Designing a minibinder for a plastocyanin-like domain

The target is a plastocyanin-like domain-containing protein from Actinomycetota. Its binding site is a patch of largely hydrophobic strands, bordered by loops and a short helical stretch, with several histidines along one side.

Target sequence: MVMVLNDSGTIGLSLNGKSFPATTPYALKVGESMVVHYFNEGNMTHPMHLHQPAGLVVAHDGKVLETPFWADTLNVAPGERWTVVYTALDVGVWAWHCHILTHAETPEGMRYMVTALIVS

The starting design is a helical, 64-residue minibinder: QWERYFSKETYREIRRAARAVRSPETFRRESRRFARTGNAKVAQAFIAFVIQDHGIEEFDRFMQ

Computed backbone of the complex, before any changes:
């Protein structure tokens, strides 16, 4: 799947063209994997966070890494692409969001660059 | 705003569960319960309410 990050235009701060709570939740069963292609179309770096499961980073800008590495937070710079493999290990609802907190919440709650991974 | 996606009774249940989250153990128990409901919007609302109550930084500590 592709996760497009944006911070400008009509919608502004968004994941795949939507801002929370309109963002699409994603679902996996325990043992399933999801390949995520991050692409930052915005003008700001977005540190994308998914604490569970942690991601195995396997490619950068379409080039397979010689040394893949684990990350729960990954900085995606403007115009940059990263490929991450997430393998569902724990049943639960896990927040998936930009770790710049003003891009993920307001005083009234979650907004903008936030979605969820639901593992069942 | 969440009332568009489920009944007022369901909203109150989710809100009550989220307000009861005070520890990593309680979070994981409730998170598992809502993940198993088969309703993605209900599960998403639960996380939203937990983060609303605690902020993202404290929520991330619940994930340990």
């Amino acid at each position: 799947m592709v996760m497009v990050l944006n911070d400008s235009g009509t919608i502004g701060l968004s994941l795949n063209g939507k801002s929370f709570p309109a963002t699409t939740p994603y679902a996996l069963k325990v043992g399933e994997s999801m390949v995520v292609h991050y692409f930052n179309e915005g003008n700001m770096t977005h540190p994308m966070h998914l604490h569970q499961p942690a991601g195995l980073v396997v490619a950068h800008d379409g080039k397979v890494l010689e040394t893949p590495f684990w990350a729960d937070t990954l900085n995606v710079a403007p115009g940059e692409r990263w490929t991450v493999v997430y393998t569902a290990l724990d049943v639960g609802v896990w927040a998936w969001h930009c770790h710049i907190l003003t891009h993920a919440e307001t005083p009234e709650g979650m907004r903008y660059m936030v979605t969820a991974l639901i593992v069942s | 705003q969440w009332e568009r996606y489920f009944s007022k009774e369901t909203y109150r249940e989710i809100r009550r569960a989220a307000r009861a989250v005070r520890s990593p153990e309680t979070f994981r128990r409730e998170s598992r319960r809502f993940a198993r409901t088969g309703n993605a919007k209900v599960a998403q609302a639960f996380i939203a309410f937990v983060i609303q109550d605690h902020g993202i930084e404290e929520f991330d500590r619940f994930m340990q």

None of these binders has been made or assayed, so every structure and outcome is computed. Each round tries one swap on the incumbent, the best design so far.

Problem 1. Binder Asp60, in helix 4, hydrogen-bonds to target His99. Estimate whether D60L improves, impairs or maintains binding.

Solution. It likely impairs it. The model finds no reliable placement for the variant. Leucine is close to aspartate in size, but its side chain cannot hydrogen-bond to histidine, which may explain the loss.

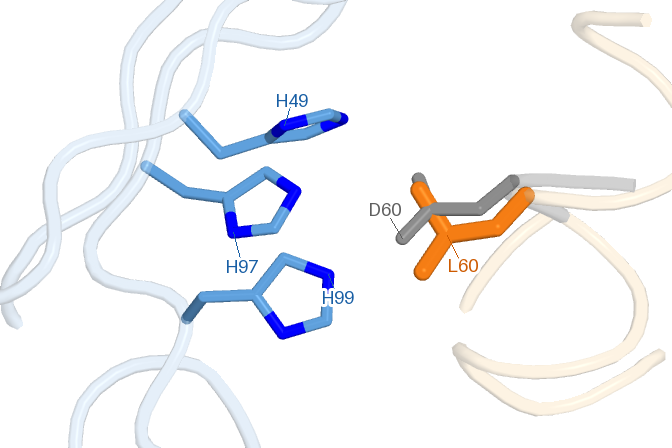
D60L overlaid on the incumbent's pose near target His49, His97 and His99, with the old side chain gray, the new one orange and target residues blue. Each close-up shows one of several predicted models, with close polar atoms joined by dashes; the description keeps to bonds found in a majority of the models.

Problem 2. Does D60Y, replacing the same partner of target His99, push predicted affinity up or down?

Solution. Down, and the binding position is again uncertain. Tyrosine can hydrogen-bond, but its hydroxyl sits beyond a large ring and probably cannot stand in for a short carboxylate.

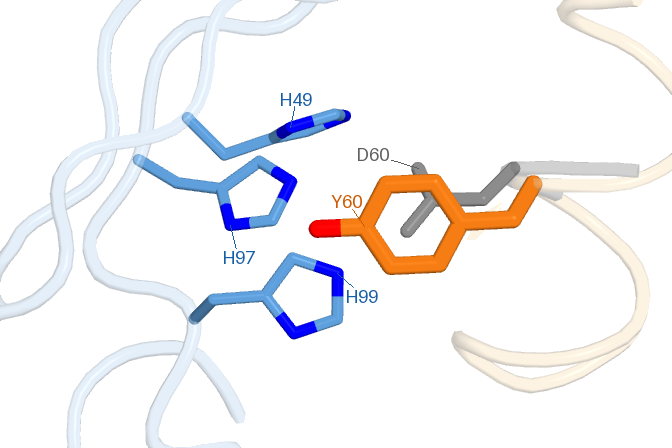
D60Y overlaid on the incumbent's pose near target His49, His97 and His99.

Problem 3. Binder Ala43, in helix 3, rests against target Val93 and Ile118. How does A43L affect the thermodynamic favourability of binding?

Solution. It is predicted to go down, with no dependable complex. Leucine matches these greasy neighbours chemically, so the trouble is probably its size.

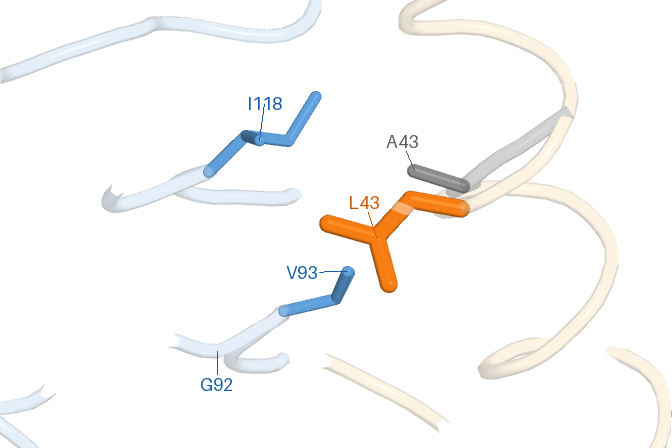
A43L overlaid on the incumbent's pose near target Gly92, Val93 and Ile118.

Problem 4. Binder Ser31, in helix 2, hydrogen-bonds to the backbone of target Val93. Up, down or flat: what does S31T do to modelled binding?

Solution. Down, and the docking is unresolved. Threonine keeps the hydroxyl, so its extra methyl may crowd the target strand or turn that hydroxyl away.

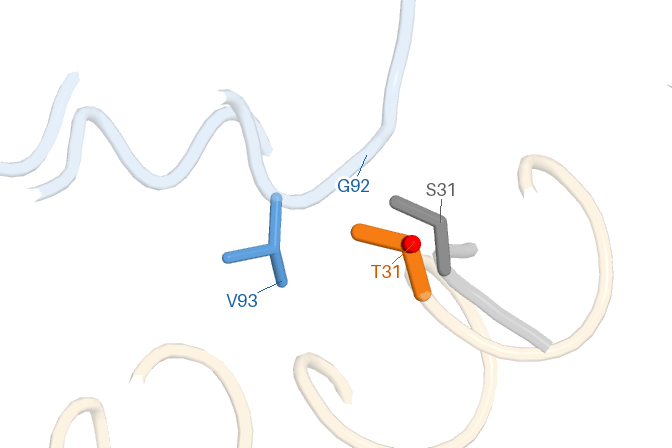
S31T overlaid on the incumbent's pose near target Gly92 and Val93.

Problem 5. S31V replaces that same serine beside target Val93. Is it expected to out-bind the incumbent?

Solution. No, it falls short in the prediction and has no clear placement. Valine is branched like threonine and also lacks a hydroxyl, so it probably leaves the target's backbone without a partner.

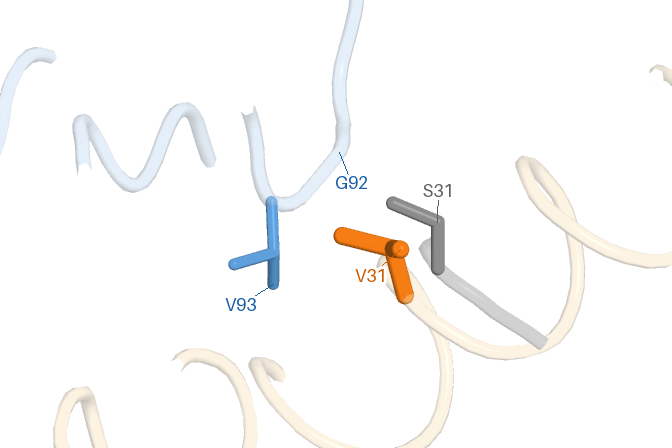
S31V overlaid on the incumbent's pose near target Gly92 and Val93.

Problem 6. Return to binder Asp60 and its bond to target His99. Estimate whether D60F strengthens, weakens or preserves binding.

Solution. It likely weakens it, leaving the complex ill-defined. With leucine, tyrosine and phenylalanine all losing, this histidine-rich edge seems to prefer a compact polar partner.

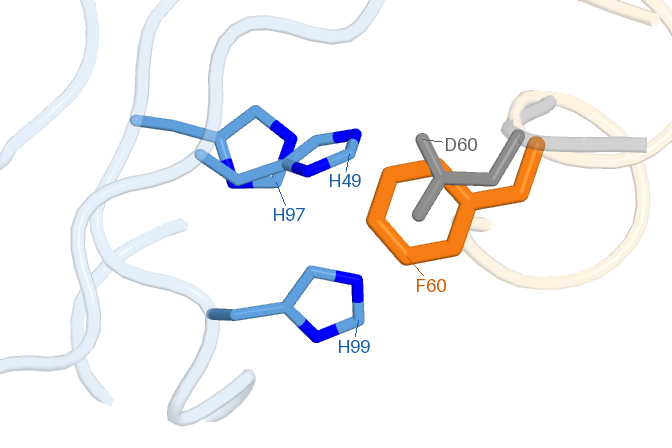
D60F overlaid on the incumbent's pose near target His49, His97 and His99.

Problem 7. Binder Arg28, in helix 2, has no consistent contact with the target. Which way would you expect R28N to push affinity?

Solution. Down, by prediction, with no settled binding position. The contacts do not explain this. Losing a positive charge near target Asp90 might matter, as might asparagine's weaker tendency to form helix.

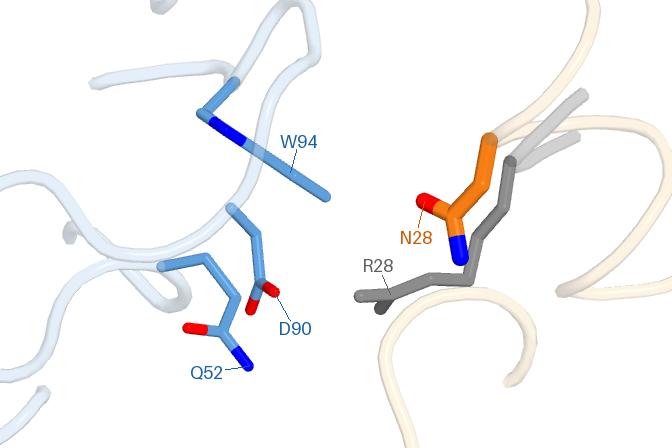
R28N overlaid on the incumbent's pose near target Gln52, Asp90 and Trp94.

Problem 8. What happens to the favourability of binding when S31Y replaces the serine bonded to target Val93?

Solution. It is computed to fall, and the binder's placement is doubtful. Tyrosine's ring probably cannot fit where a serine reaches the target's backbone.

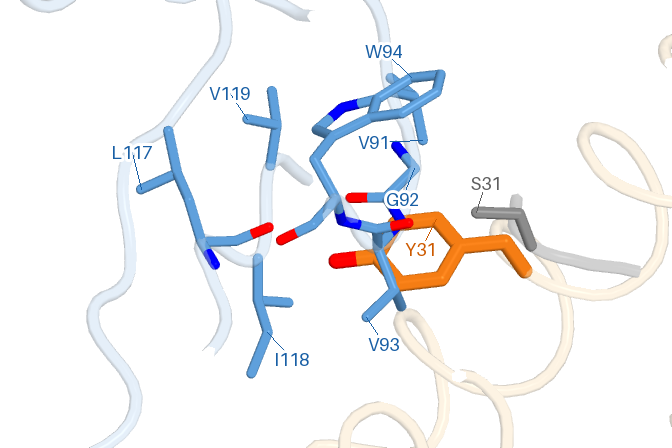
S31Y overlaid on the incumbent's pose near target Val91 to Trp94 and Leu117 to Val119.

Problem 9. Binder Ala43 still lies on target Val93 and Ile118. Up, down or flat: how does A43W change predicted binding?

Solution. Down, without a trustworthy complex. As with leucine, the added bulk probably holds helix 3 off the target's strands.

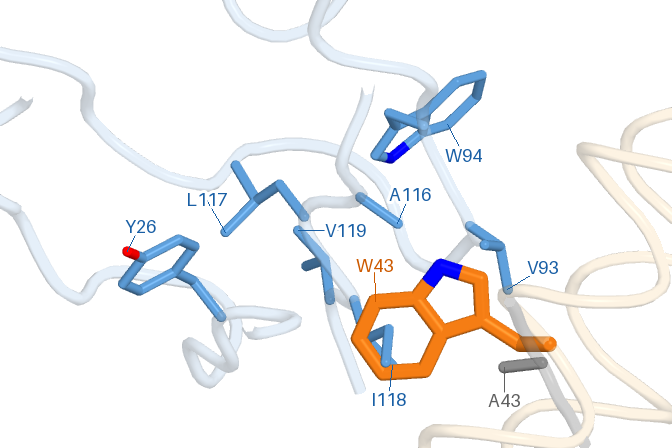
A43W overlaid on the incumbent's pose near target Tyr26, Val93, Trp94 and Ala116 to Val119.

Problem 10. Binder Ile56, in helix 4, nestles against target His97, Leu101, Ala104 and Glu105. Can I56T out-bind the incumbent in the model?

Solution. No, it falls short, and its docking is unclear. Threonine is smaller and more polar, so it likely fills this hollow less well.

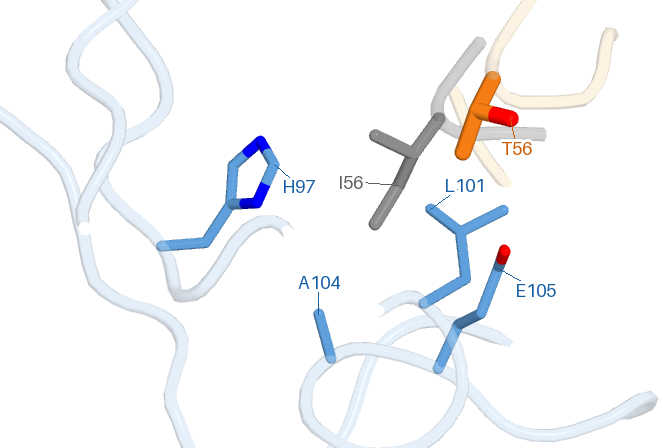
I56T with target His97, Leu101, Ala104 and Glu105.

Problem 11. Binder Met63, in helix 4, leans on target His51 and Trp94. Estimate whether M63Q helps, hurts or maintains binding.

Solution. It likely helps, by a large margin, and becomes the incumbent. Gln63 touches the same residues. Elsewhere, binder Arg32 gains a salt bridge to target Asp90 and binder Ile47 reaches target Ala116, while binder Trp2 leaves target Pro21. An amide may suit this spot by offering hydrogen bonds at similar length, though the local contacts do not explain so large a gain.

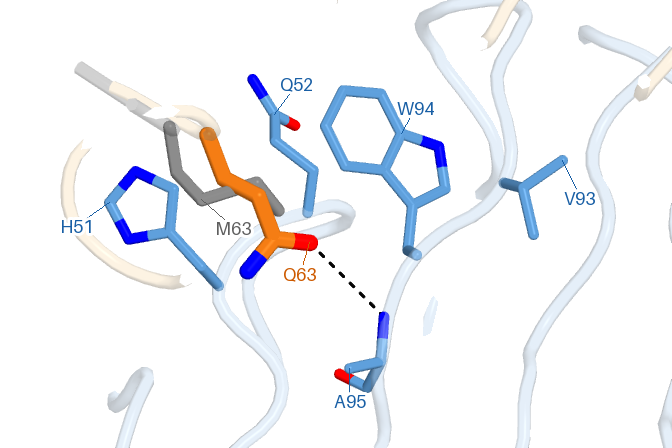
M63Q with target His51, Gln52, Val93, Trp94 and Ala95.

Problem 12. In the new incumbent, binder Ser31 still bonds to the backbone of target Val93. In your opinion, does S31W move affinity up or down?

Solution. Far down, the prediction says, with no credible placement. The largest side chain presumably both removes serine's bond and crowds the strand.

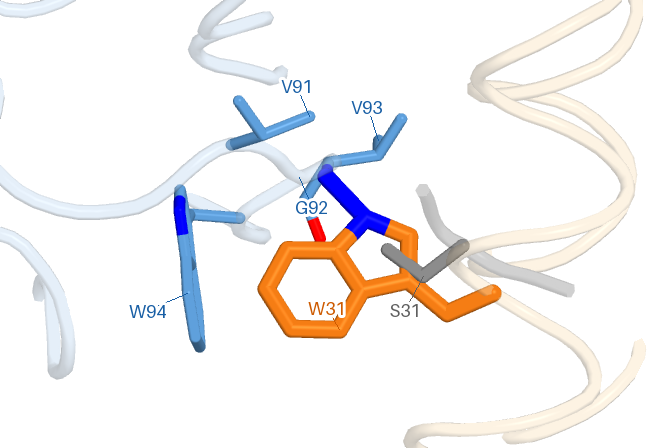
S31W with target Val91, Gly92, Val93 and Trp94.

Problem 13. Binder Ile56 now touches target His97, Leu101 and Glu105, with a backbone hydrogen bond to Glu105. How does I56M affect the favourability of binding?

Solution. It is predicted to go up, and the swap is carried forward alongside M63Q. Met56 keeps those contacts and adds target Ala104 and Val114, although binder Glu57 slips off target Leu101. A longer, flexible hydrophobic chain seems to fill the hollow better than isoleucine or threonine.

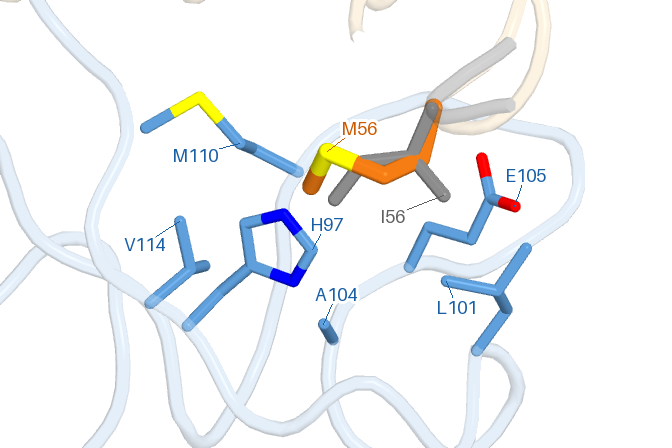
I56M with target His97, Leu101, Ala104, Glu105, Met110 and Val114.

Problem 14. Binder Ile47, in helix 3, sits among target Val93, Ala95, Met110 and Ala116. Up, down or flat: what is the computed effect of I47F?

Solution. Sharply down, and the model cannot place the binder with any certainty. Isoleucine is already well surrounded, so a broad, rigid ring probably overfills the space.

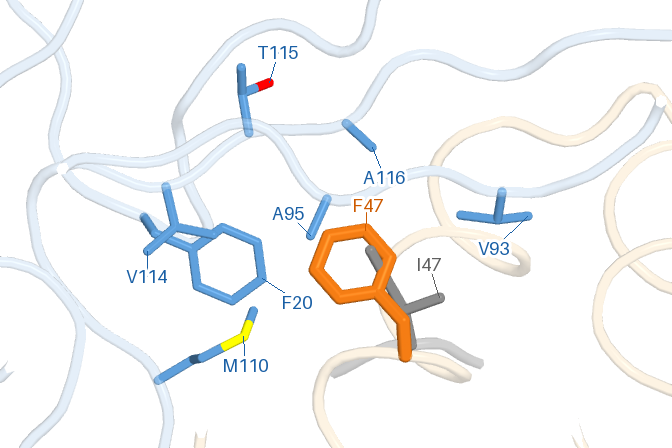
I47F with target Phe20, Val93, Ala95, Met110 and Val114 to Ala116.

Problem 15. Binder Trp2, in the opening loop, lies against target Phe20. Is W2Y predicted to out-bind the incumbent?

Solution. No, it roughly ties in the model, so tryptophan stays. Tyr2 only grazes Phe20, and binder Ile47 loses touch with target Met110. This peripheral ring contact appears to contribute little.

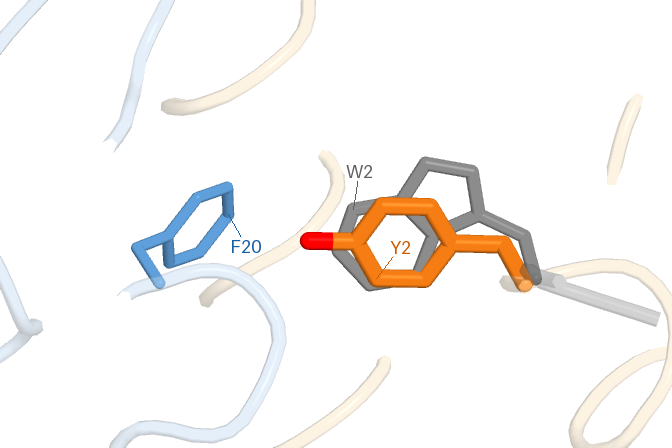
W2Y with target Phe20.

Problem 16. With Gln63 and Met56 both in place, S31W again replaces the serine bonded to target Val93. Estimate whether it improves, impairs or maintains binding.

Solution. It likely impairs it severely, and no convincing complex emerges. The change in helix 4 apparently makes no room beside helix 2.

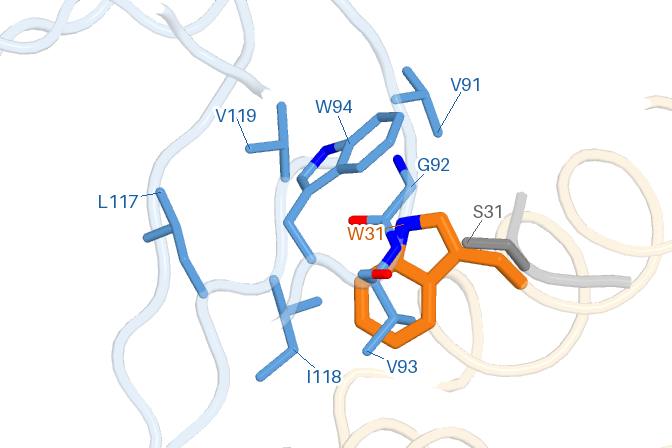
S31W overlaid on the incumbent's pose near target Val91 to Trp94 and Leu117 to Val119.

Problem 17. Binder Ile51, in helix 3, touches target Met110. Would you say I51M pushes affinity up or down?

Solution. Up, as modelled, and it becomes the incumbent. Met51 keeps Met110 and extends to target Glu105 and Gly109. Binder Trp2, Phe27 and Phe59 gain contact with target Pro21, Trp94 and Met110, respectively. Binder Met56 loses target Val114, and binder Gln63 loses a backbone hydrogen bond to target His51. Methionine's reach probably lets it lie along this target loop.

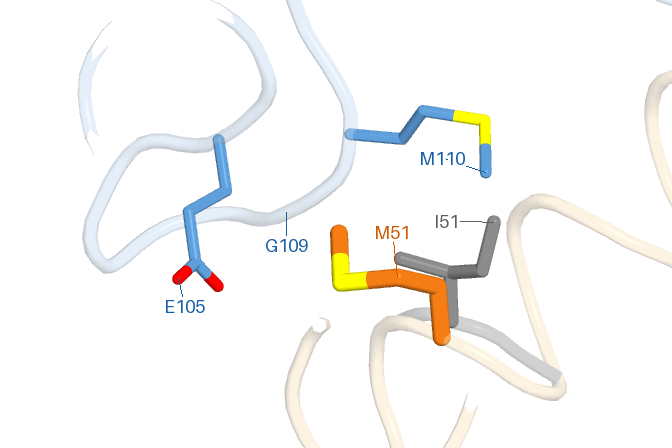
I51M with target Glu105, Gly109 and Met110.

The best design overall carries M63Q, I56M and I51M. It is predicted to bind far better than the start, with a well-defined interface.

Final sequence: QWERYFSKETYREIRRAARAVRSPETFRRESRRFARTGNAKVAQAFIAFVMQDHGMEEFDRFQQ

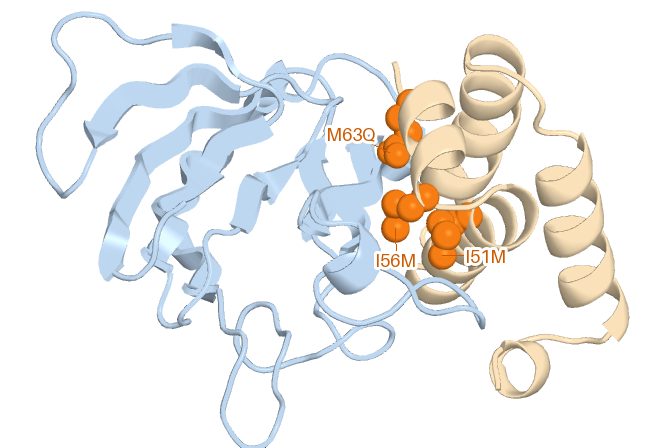
The final complex, with the target pale blue, the binder pale orange and side chains that differ from the start as orange spheres.

What does this target want from a binder? Against its strands, the predictions favor a close fit: serine at binder position 31 to bond with the backbone of target Val93, alanine at 43 against target Val93 and Ile118, and isoleucine at 47 over target Ala95 and Ala116. Every enlargement tried at these positions is predicted to weaken binding, even serine to threonine.

Around target Leu101, Glu105 and Met110, the predictions favor flexible hydrophobic reach, supplied by methionines at binder positions 51 and 56. They disfavor a short, polar threonine at 56.

Along the neighbouring edge, they favor polar side chains. In the final model, binder Asp60 hydrogen-bonds to target His97 and His99, and binder Gln63 rests on target Trp94 while bonding to the backbone of target Ala95. Binder Arg28, with no consistent contact at the start, ends up salt-bridged to target Asp90. The predictions favor keeping that arginine and avoiding leucine or aromatic rings at 60, while position 2 accepts tryptophan or tyrosine about equally.